# Mutational analysis of a nanobody designed against an archaeal DUF424 protein

The target is an archaeal protein containing DUF424, a domain of unknown function; the sequence used may represent one domain of it.

Target sequence: MMYLKIHDGKGGKVVAVCDRELIGKVLEEGDVFIDLDKYRGFYIGDISDDGAVREALKSFDSANLVGERAVNVALHMNLAEKGDIMYINTTPYIQLYRIEGGEGV

Starting nanobody: QVQLQESGGGLVQAGGSLRLSCAASGRTYSRYFMGWFRQAPGKEREFVAAIRLSGGYTYDADSVKGRFAISRDNAKNTVYLQMNSLKPEDTAVYYCAAGFFSPDFNEFITVSYWGQGTQVTVSS

Co-folded model of the target and the binder:
């Protein structure tokens, strides 16, 4: 199971997804860290399965996904390739942005 | 992956101006927010400014609002920090960053890449 939260505000539609067991952890490797305790309010929304997360990811301005299950949903939807996945220790994560044409040269 | 290279740091008198640059290289420039952090001696690294590479939206920390302006040049894959009305309190190592920024939190949720930092010293 995953946490799924949809933010709809200044940044447009932001989809935040985190594997449920990761909430409350601080993931750290060198200078890079993901603080899932400090930022639990960004991720904690509905407890969701793959189907609910897939529906949320059909439309977004940006998405932030942390954990193997969360990242696999994006991979299965072809929103990213395996080479796009970043890791902090053994935990995969990925960030997705809608690319807007004509946004300034 | 992504590599970040800062430039433009130096010594400047209080009230002066300085422009920092951060050149980004690597896979996907538009997949990130970029921004600036700073770290004064004995303090934690703090958020300064962020820009969404797609769309060009900008966000500032309250402590620099009205004095600093972040911008980008897509043709050069470069992000700039224009710093005006500099104060001795702005003395710090300035780091370029790339990651995921939440406008609602006015914070980076994750930072995936850091530059090596550039020193800015503001003399009184």
């Amino acid at each position: 199971m995953m946490y799924l939260k949809i933010h709809d505000g200044k940044g447009g539609k932001v989809v935040a997804v985190c594997d449920r067991e990761l909430i409350g952890k601080v993931l750290e490797e060198g200078d890079v860290f993901i603080d899932l305790d400090k930022y639990r309010g960004f991720y904690i929304g509905d407890i969701s399965d793959d189907g609910a997360v897939r529906e949320a990811l059909k439309s977004f301005d940006s998405a932030n996904l942390v954990g193997e299950r969360a990242v696999n949903v994006a991979l299965h939807m072809n929103l990213a390739e395996k080479g796009d996945i970043m890791y902090i220790n053994t935990t995969p994560y990925i960030q997705l942005y809608r690319i807007e044409g004509g946004e300034g040269v | 992956q992504v590599q970040l290279q800062e430039s433009g740091g130096g010594l400047v008198q209080a009230g002066g101006s300085l422009r920092l640059s951060c050149a980004a290289s690597g896979r996907t420039y538009s997949r990130y927010f970029m921004g600036w952090f700073r770290q004064a001696p004995g303090k934690e690294r703090e958020f300064v400014a962020a820009i969404r590479l797609s769309g060009g939206y900008t966000y500032d920390a309250d402590s620099v609002k009205g004095r600093f302006a972040i911008s980008r040049d897509n043709a050069k894959n470069t992000v700039y920090l224009q710093m005006n009305s500099l104060k001795p309190e702005d003395t710090a190592v300035y780091y370029c960053a790339a990651g995921f920024f939440s406008p609602d939190f006015n914070e980076f949720i994750t930072v995936s890449y850091w530059g090596q930092g550039t020193q800015v010293t503001v003399s009184s």

The site spans target strands bearing Val14, Ile34, Asn64, Gln95 and Tyr97, helical Phe42 and Tyr43, and loops containing Lys10 and Tyr39. The 124-residue nanobody meets it largely through its third complementarity-determining region (CDR3). Numbering is sequential along each chain, not by an antibody scheme.

All structures and binding effects described here are computed, and none has been measured. Each mutant is built from and compared with the incumbent, the best design up to that point.

## 1. S30F/F101I

S30F/F101I is predicted to stabilize the complex and becomes the incumbent. In CDR1, Ser30 grazes target Tyr97 and Ile99, while Phe30 grazes only Tyr97. In CDR3, Ile101 loses the faint contact of Phe101 with that tyrosine. Elsewhere, binder Arg31 gains packing and a backbone hydrogen bond with target Tyr97, and binder Arg52 trades hydrogen bonds to the target backbone at Asp61 and Arg98 for one at Gly11. The benefit may lie in these rearrangements, but neither mutation can be credited alone.

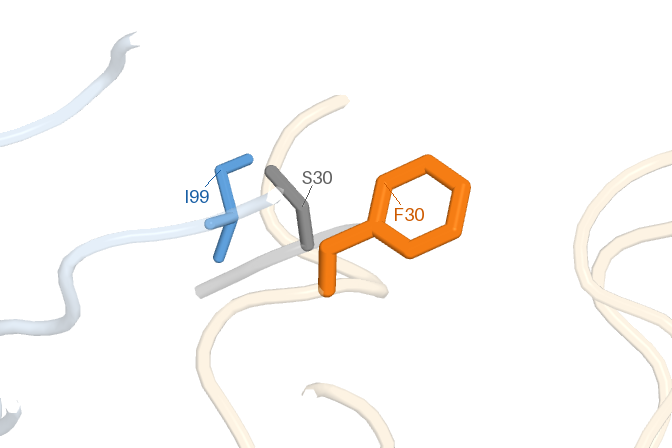
S30F near target Ile99, with the old side chain in gray, the new in orange and target residues in blue. The close-ups each come from a single predicted structure, whose polar contacts are dashed; the text counts only contacts that most of the models share.

## 2. I109Y

I109Y, in CDR3, is predicted to bind far worse. Binder Ile109 lies against target Tyr39, Phe42 and Tyr43 and forms a main-chain hydrogen bond with target Asp35. The mutant cannot be placed reliably, perhaps because this aromatic cluster accommodates a branched aliphatic group but not a longer, rigid ring.

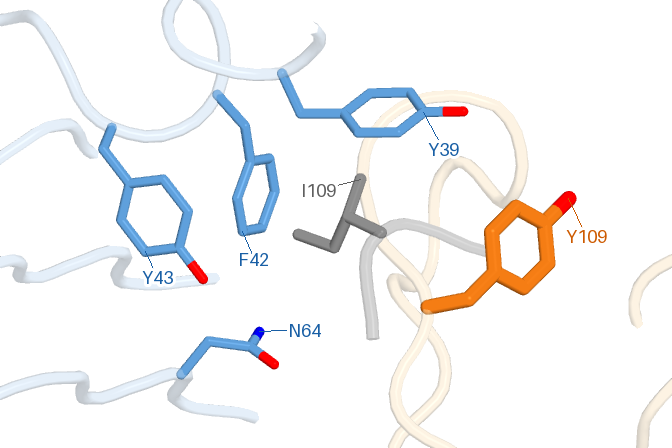
I109Y with target Tyr39, Phe42, Tyr43 and Asn64.

## 3. Y113W

A large predicted destabilization follows Y113W in CDR3. Both the old and new rings rest on target Met86, and binder Tyr32 even gains contact with target Tyr97. The contacts do not explain the loss.

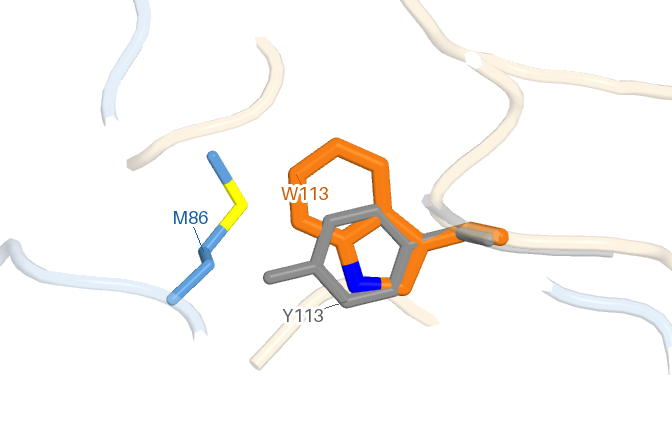
Y113W beside target Met86.

## 4. F100D/D104L

The CDR3 pair F100D/D104L is predicted to destabilize the complex severely. Binder Phe100 sits among target Val14, Phe42, Ser62, Ala63, Asn64, Gln95 and Tyr97, whereas binder Asp104 only brushes the target, around His7 and Phe42. No dependable binding geometry emerges. Burying a carboxylate in place of a phenyl ring is probably costly, although D104L may contribute.

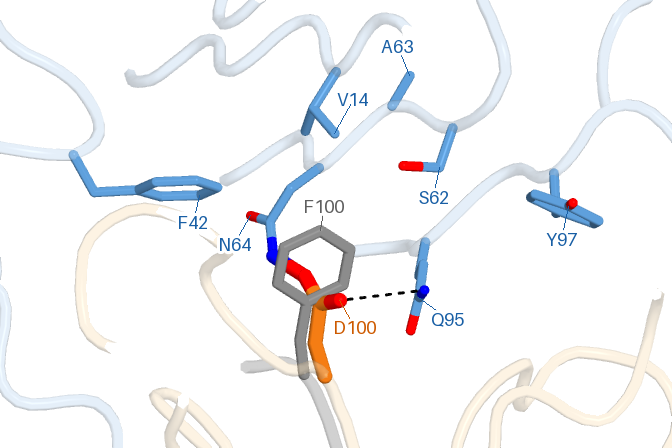
F100D amid target residues including Val14, Phe42, Asn64 and Tyr97.

## 5. S112N

With S112N in CDR3, the nanobody is predicted to bind much worse. The hydroxyl-bearing Ser112 hydrogen-bonds to target Tyr93, but the mutant's placement is uncertain. Asparagine is also polar, so its greater size or different bonding geometry may be the obstacle.

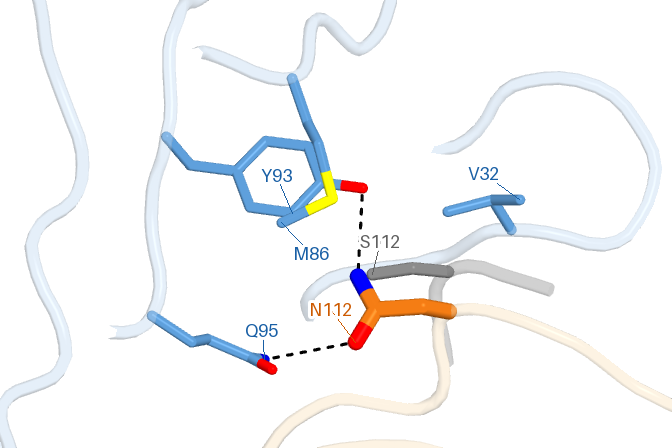
S112N with target Val32, Met86, Tyr93 and Gln95.

## 6. G99V

G99V is predicted to destabilize the complex greatly. Binder Gly99, in CDR3, makes only glancing contact with target Gln95 and Tyr97, and the valine mutant yields no trustworthy arrangement. A side chain here may crowd the target strand or restrict a backbone conformation that glycine permits.

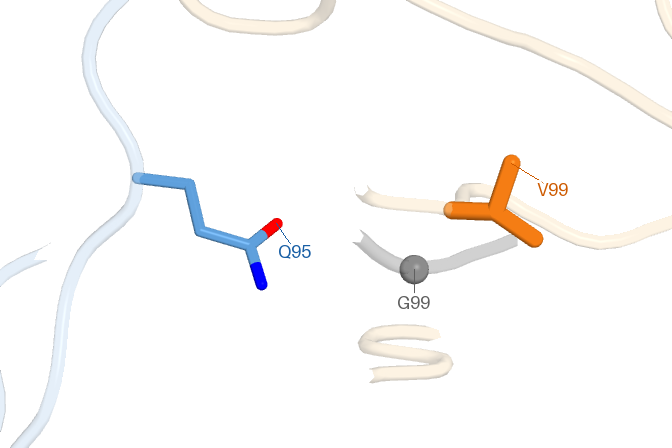
G99V next to target Gln95.

## 7. P103D

P103D, also in CDR3, is predicted to bind better and is carried forward with S30F/F101I. Binder Pro103 leans on target His7, Val14 and Phe42. Asp103 instead lies against target Gly9 and Lys10, hydrogen-bonding to the Lys10 backbone. Binder Thr58 also gains a backbone hydrogen bond with Lys10, while binder Ile109 loses contact with target Tyr43. Polar anchoring of this target loop appears to outweigh the lost packing.

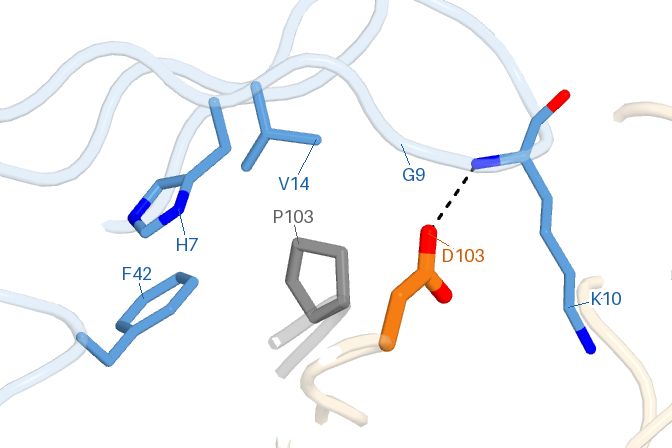
P103D with target His7, Gly9, Lys10, Val14 and Phe42.

## 8. R52E

The CDR2 charge reversal R52E is predicted to bind worse. Binder Arg52 rests against target Gly11, whereas Glu52 makes no lasting contact. A new hydrogen bond from binder Tyr57 to the target Lys10 backbone does not compensate. Glutamate may be too short, or may be repelled by nearby target Asp61.

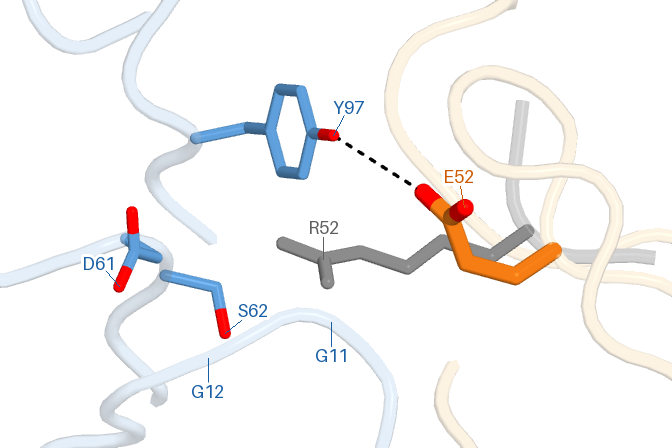
R52E with target Gly11, Gly12, Asp61, Ser62 and Tyr97.

## 9. R27Y/G99S

For R27Y/G99S, the prediction is a much less stable complex, so the incumbent remains. Arg27 in CDR1 only skims target Asp84, as binder Gly99 does target Gln95 and Tyr97. The mutant's orientation is unresolved. Given G99V, even serine may be too large at position 99, but the effect of R27Y cannot be separated.

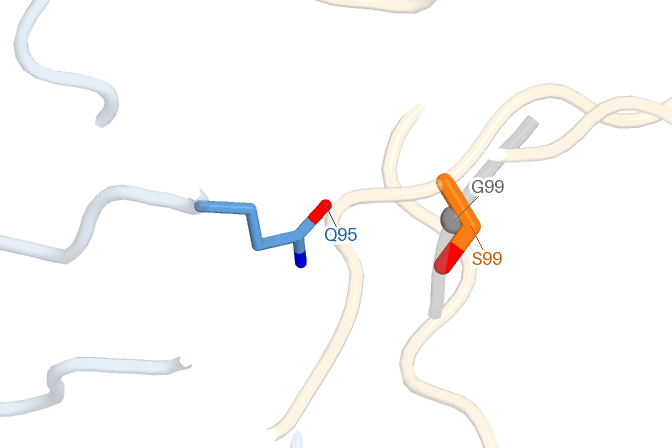
G99S near target Gln95, with the mutant overlaid on the incumbent's pose.

## 10. F33L/F100H

F33L/F100H is predicted to bind far worse. Phe33 in CDR1 and Phe100 in CDR3 both contact target Tyr97, and Phe100 also reaches target Val14, Phe42, Asn64 and Gln95. No reliable complex is obtained. Leucine removes one ring and histidine makes the other smaller and more polar; either could weaken the hydrophobic packing.

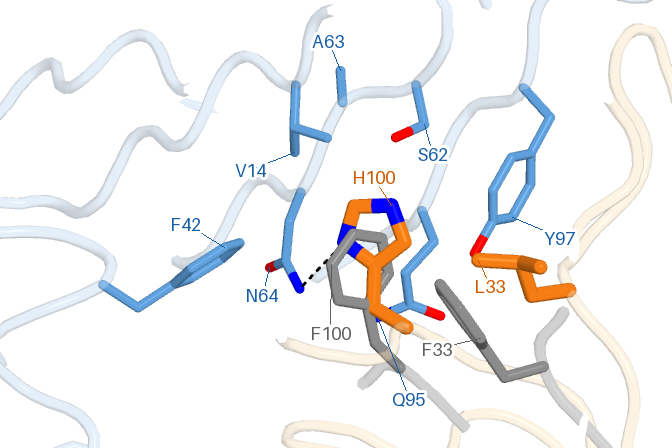
F100H and F33L with target residues including Val14, Phe42, Gln95 and Tyr97.

## 11. D103Y/F105L

In CDR3, D103Y/F105L is predicted to destabilize the complex sharply. The incumbent holds the target's Gly9–Lys10 loop through Asp103 and contacts target Tyr39 through Phe105; the mutant has no well-defined placement. Losing the carboxylate, the aromatic pairing or both could be responsible.

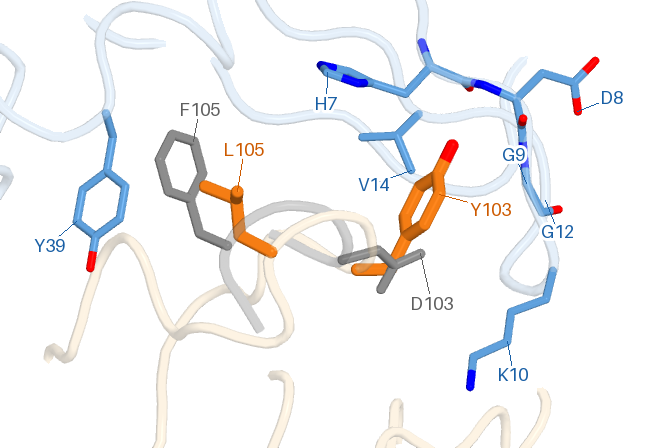
D103Y and F105L with target residues including Gly9, Lys10 and Tyr39.

## 12. R31M/F108Y

Much worse binding is predicted for R31M/F108Y, which adopts a different pose. Arg31 in CDR1 contacts and hydrogen-bonds with target Tyr97 and Val105, whereas Met31 has no persistent partner. Phe108 in CDR3 grazes target Phe33 and Tyr39, but Tyr108 meets target Phe60, Leu79, Tyr97 and Arg98, hydrogen-bonding to the Phe60 backbone. These new contacts accompany a displaced binder, and which mutation displaces it is unclear.

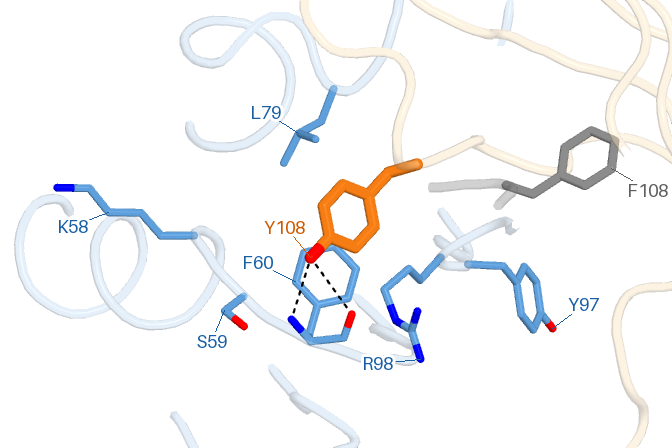
F108Y with target residues including Phe60, Leu79, Tyr97 and Arg98, the incumbent being overlaid on the new pose.

## 13. G99R/F100W

G99R/F100W is predicted to destabilize the complex heavily, leaving no credible binding mode. It enlarges adjacent CDR3 residues that face target Gln95 and Tyr97. Overcrowding is plausible, but since G99V alone is damaging, this mutant says little about tryptophan itself.

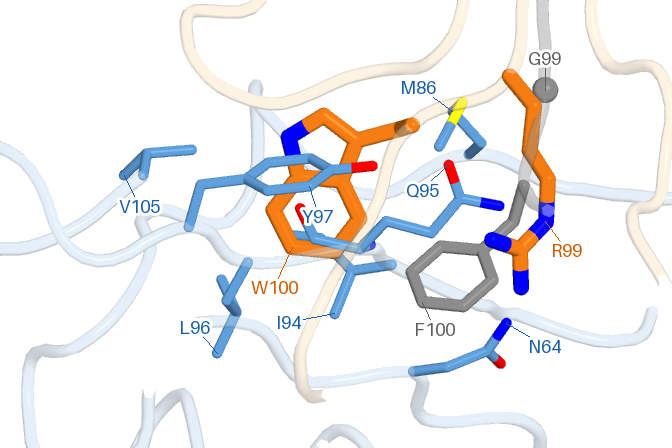
F100W and G99R with target residues including Asn64, Met86, Gln95 and Tyr97, overlaid on the incumbent's pose.

## 14. Y59F/F100I

The Y59F/F100I mutant is predicted to bind far worse. Tyr59 in CDR2 lies against target Lys10, and binder Phe100 occupies the pocket by target Val14 and Phe42. The mutant cannot be positioned with confidence. Isoleucine may be hydrophobic enough yet poorly shaped for that pocket, though the missing Tyr59 hydroxyl could also matter.

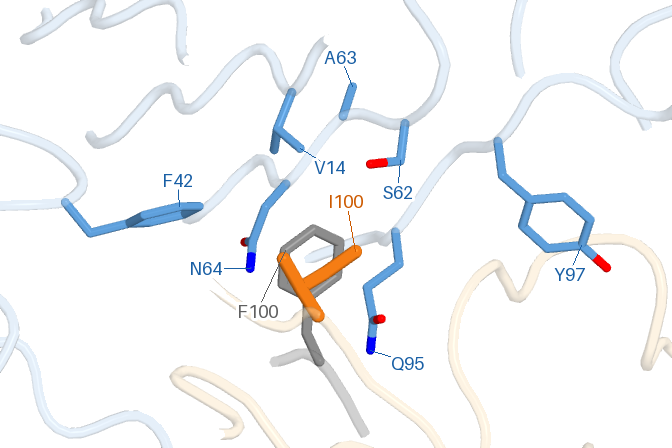
F100I amid target residues including Val14, Phe42, Asn64 and Tyr97.

## 15. Y59R

On its own, Y59R is predicted to destabilize the complex greatly. Binder Arg59 does not keep the tyrosine's contact with target Lys10. The binder also loses its Thr58 hydrogen bond to Lys10, its Asp103 contact with target Gly9 and its Phe100 contact with target Asn64, although its Ser112 gains packing with target Tyr93. Replacing a supporting ring with a positive charge beside lysine probably loosens the hold on this loop.

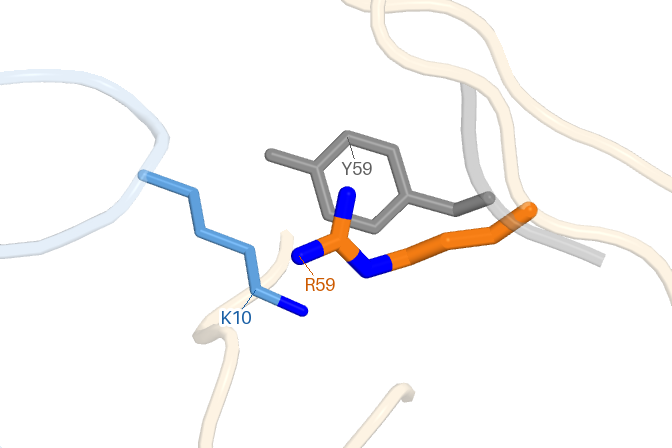
Y59R beside target Lys10.

## 16. F105G

F105G in CDR3 is predicted to bind much worse. It removes the ring that meets target Tyr39, and the resulting arrangement is uncertain. Lost aromatic packing, which would also fit the mutant containing F105L, is a likely cause, and glycine may additionally loosen the loop.

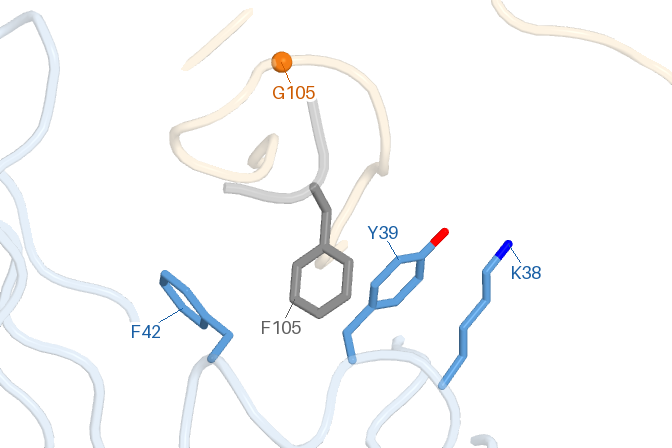
F105G with target Lys38, Tyr39 and Phe42, overlaid on the incumbent's pose.

## 17. S102G

S102G leaves predicted stability essentially unchanged and is not retained. Ser102 in CDR3 touches target Phe42; Gly102 gives up that contact while binder Phe105 gains it. The serine side chain thus seems dispensable, perhaps because its neighbor compensates.

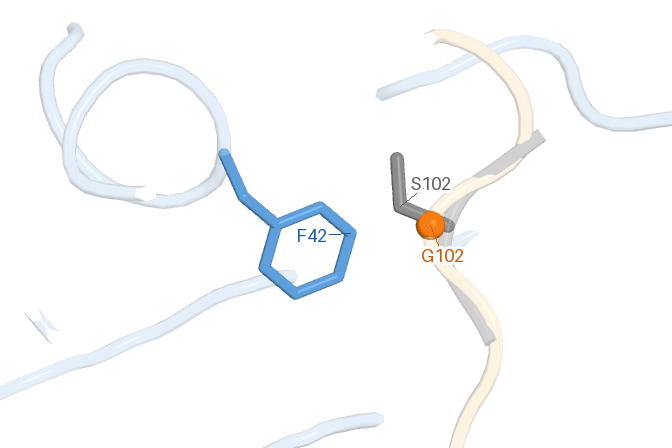
S102G next to target Phe42.

## 18. G99N/F100Y

G99N/F100Y is predicted to destabilize the complex severely and gives no reliable geometry. It adds an amide near target Gln95 and a hydroxyl to the binder ring that sits by target Val14 and Phe42. As with the other Gly99 replacements, limited room or backbone strain could suffice, leaving the effect of tyrosine unresolved.

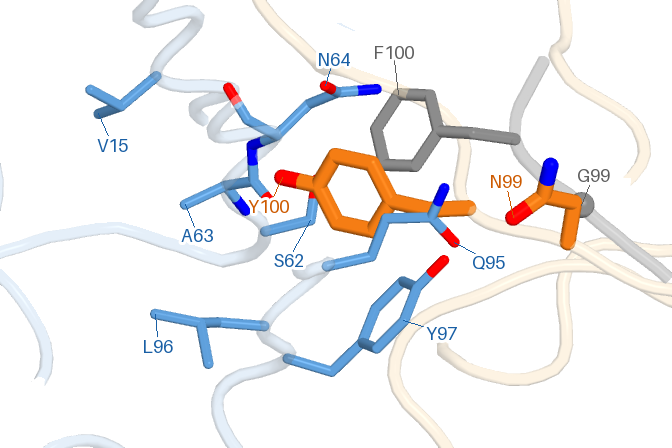
F100Y and G99N with target residues including Asn64, Gln95 and Tyr97, overlaid on the incumbent's pose.

## What the target asks of a binder

The best design carries S30F/F101I/P103D. It is predicted to bind far better than the starting nanobody, and its interface is modelled with confidence.

Final sequence: QVQLQESGGGLVQAGGSLRLSCAASGRTYFRYFMGWFRQAPGKEREFVAAIRLSGGYTYDADSVKGRFAISRDNAKNTVYLQMNSLKPEDTAVYYCAAGFISDDFNEFITVSYWGQGTQVTVSS

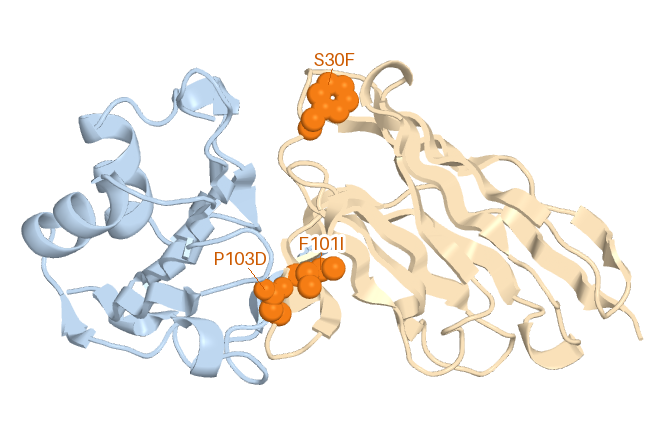
The final complex, with the target pale blue, the binder pale orange and side chains that differ from the start as orange spheres.

The predictions favor a closely fitted CDR3. Binder Phe100 fills the pocket around target Val14, Phe42 and Tyr97, with side-chain-free Gly99 beside it. Every mutant replacing either fares much worse, although Phe100 is never changed alone. Target Tyr39 and Phe42 favor hydrophobic partners, aromatic at binder position 105 and branched aliphatic at 109. Binder Ile109 and Val111 also pair through their backbones with target Asp35 and Phe33, followed by a small hydroxyl at binder position 112 for target Tyr93 and tyrosine at 113 against target Met86.

The target's Lys10 loop favors aspartate at binder position 103, tyrosine at 59 and arginine at 52, while binder Arg31 and Phe33 engage target Tyr97. Binder position 102 tolerates losing its side chain. The predictions argue against added bulk at binder positions 99, 109, 112 and 113, an acidic residue at 52, and a positive charge at 59.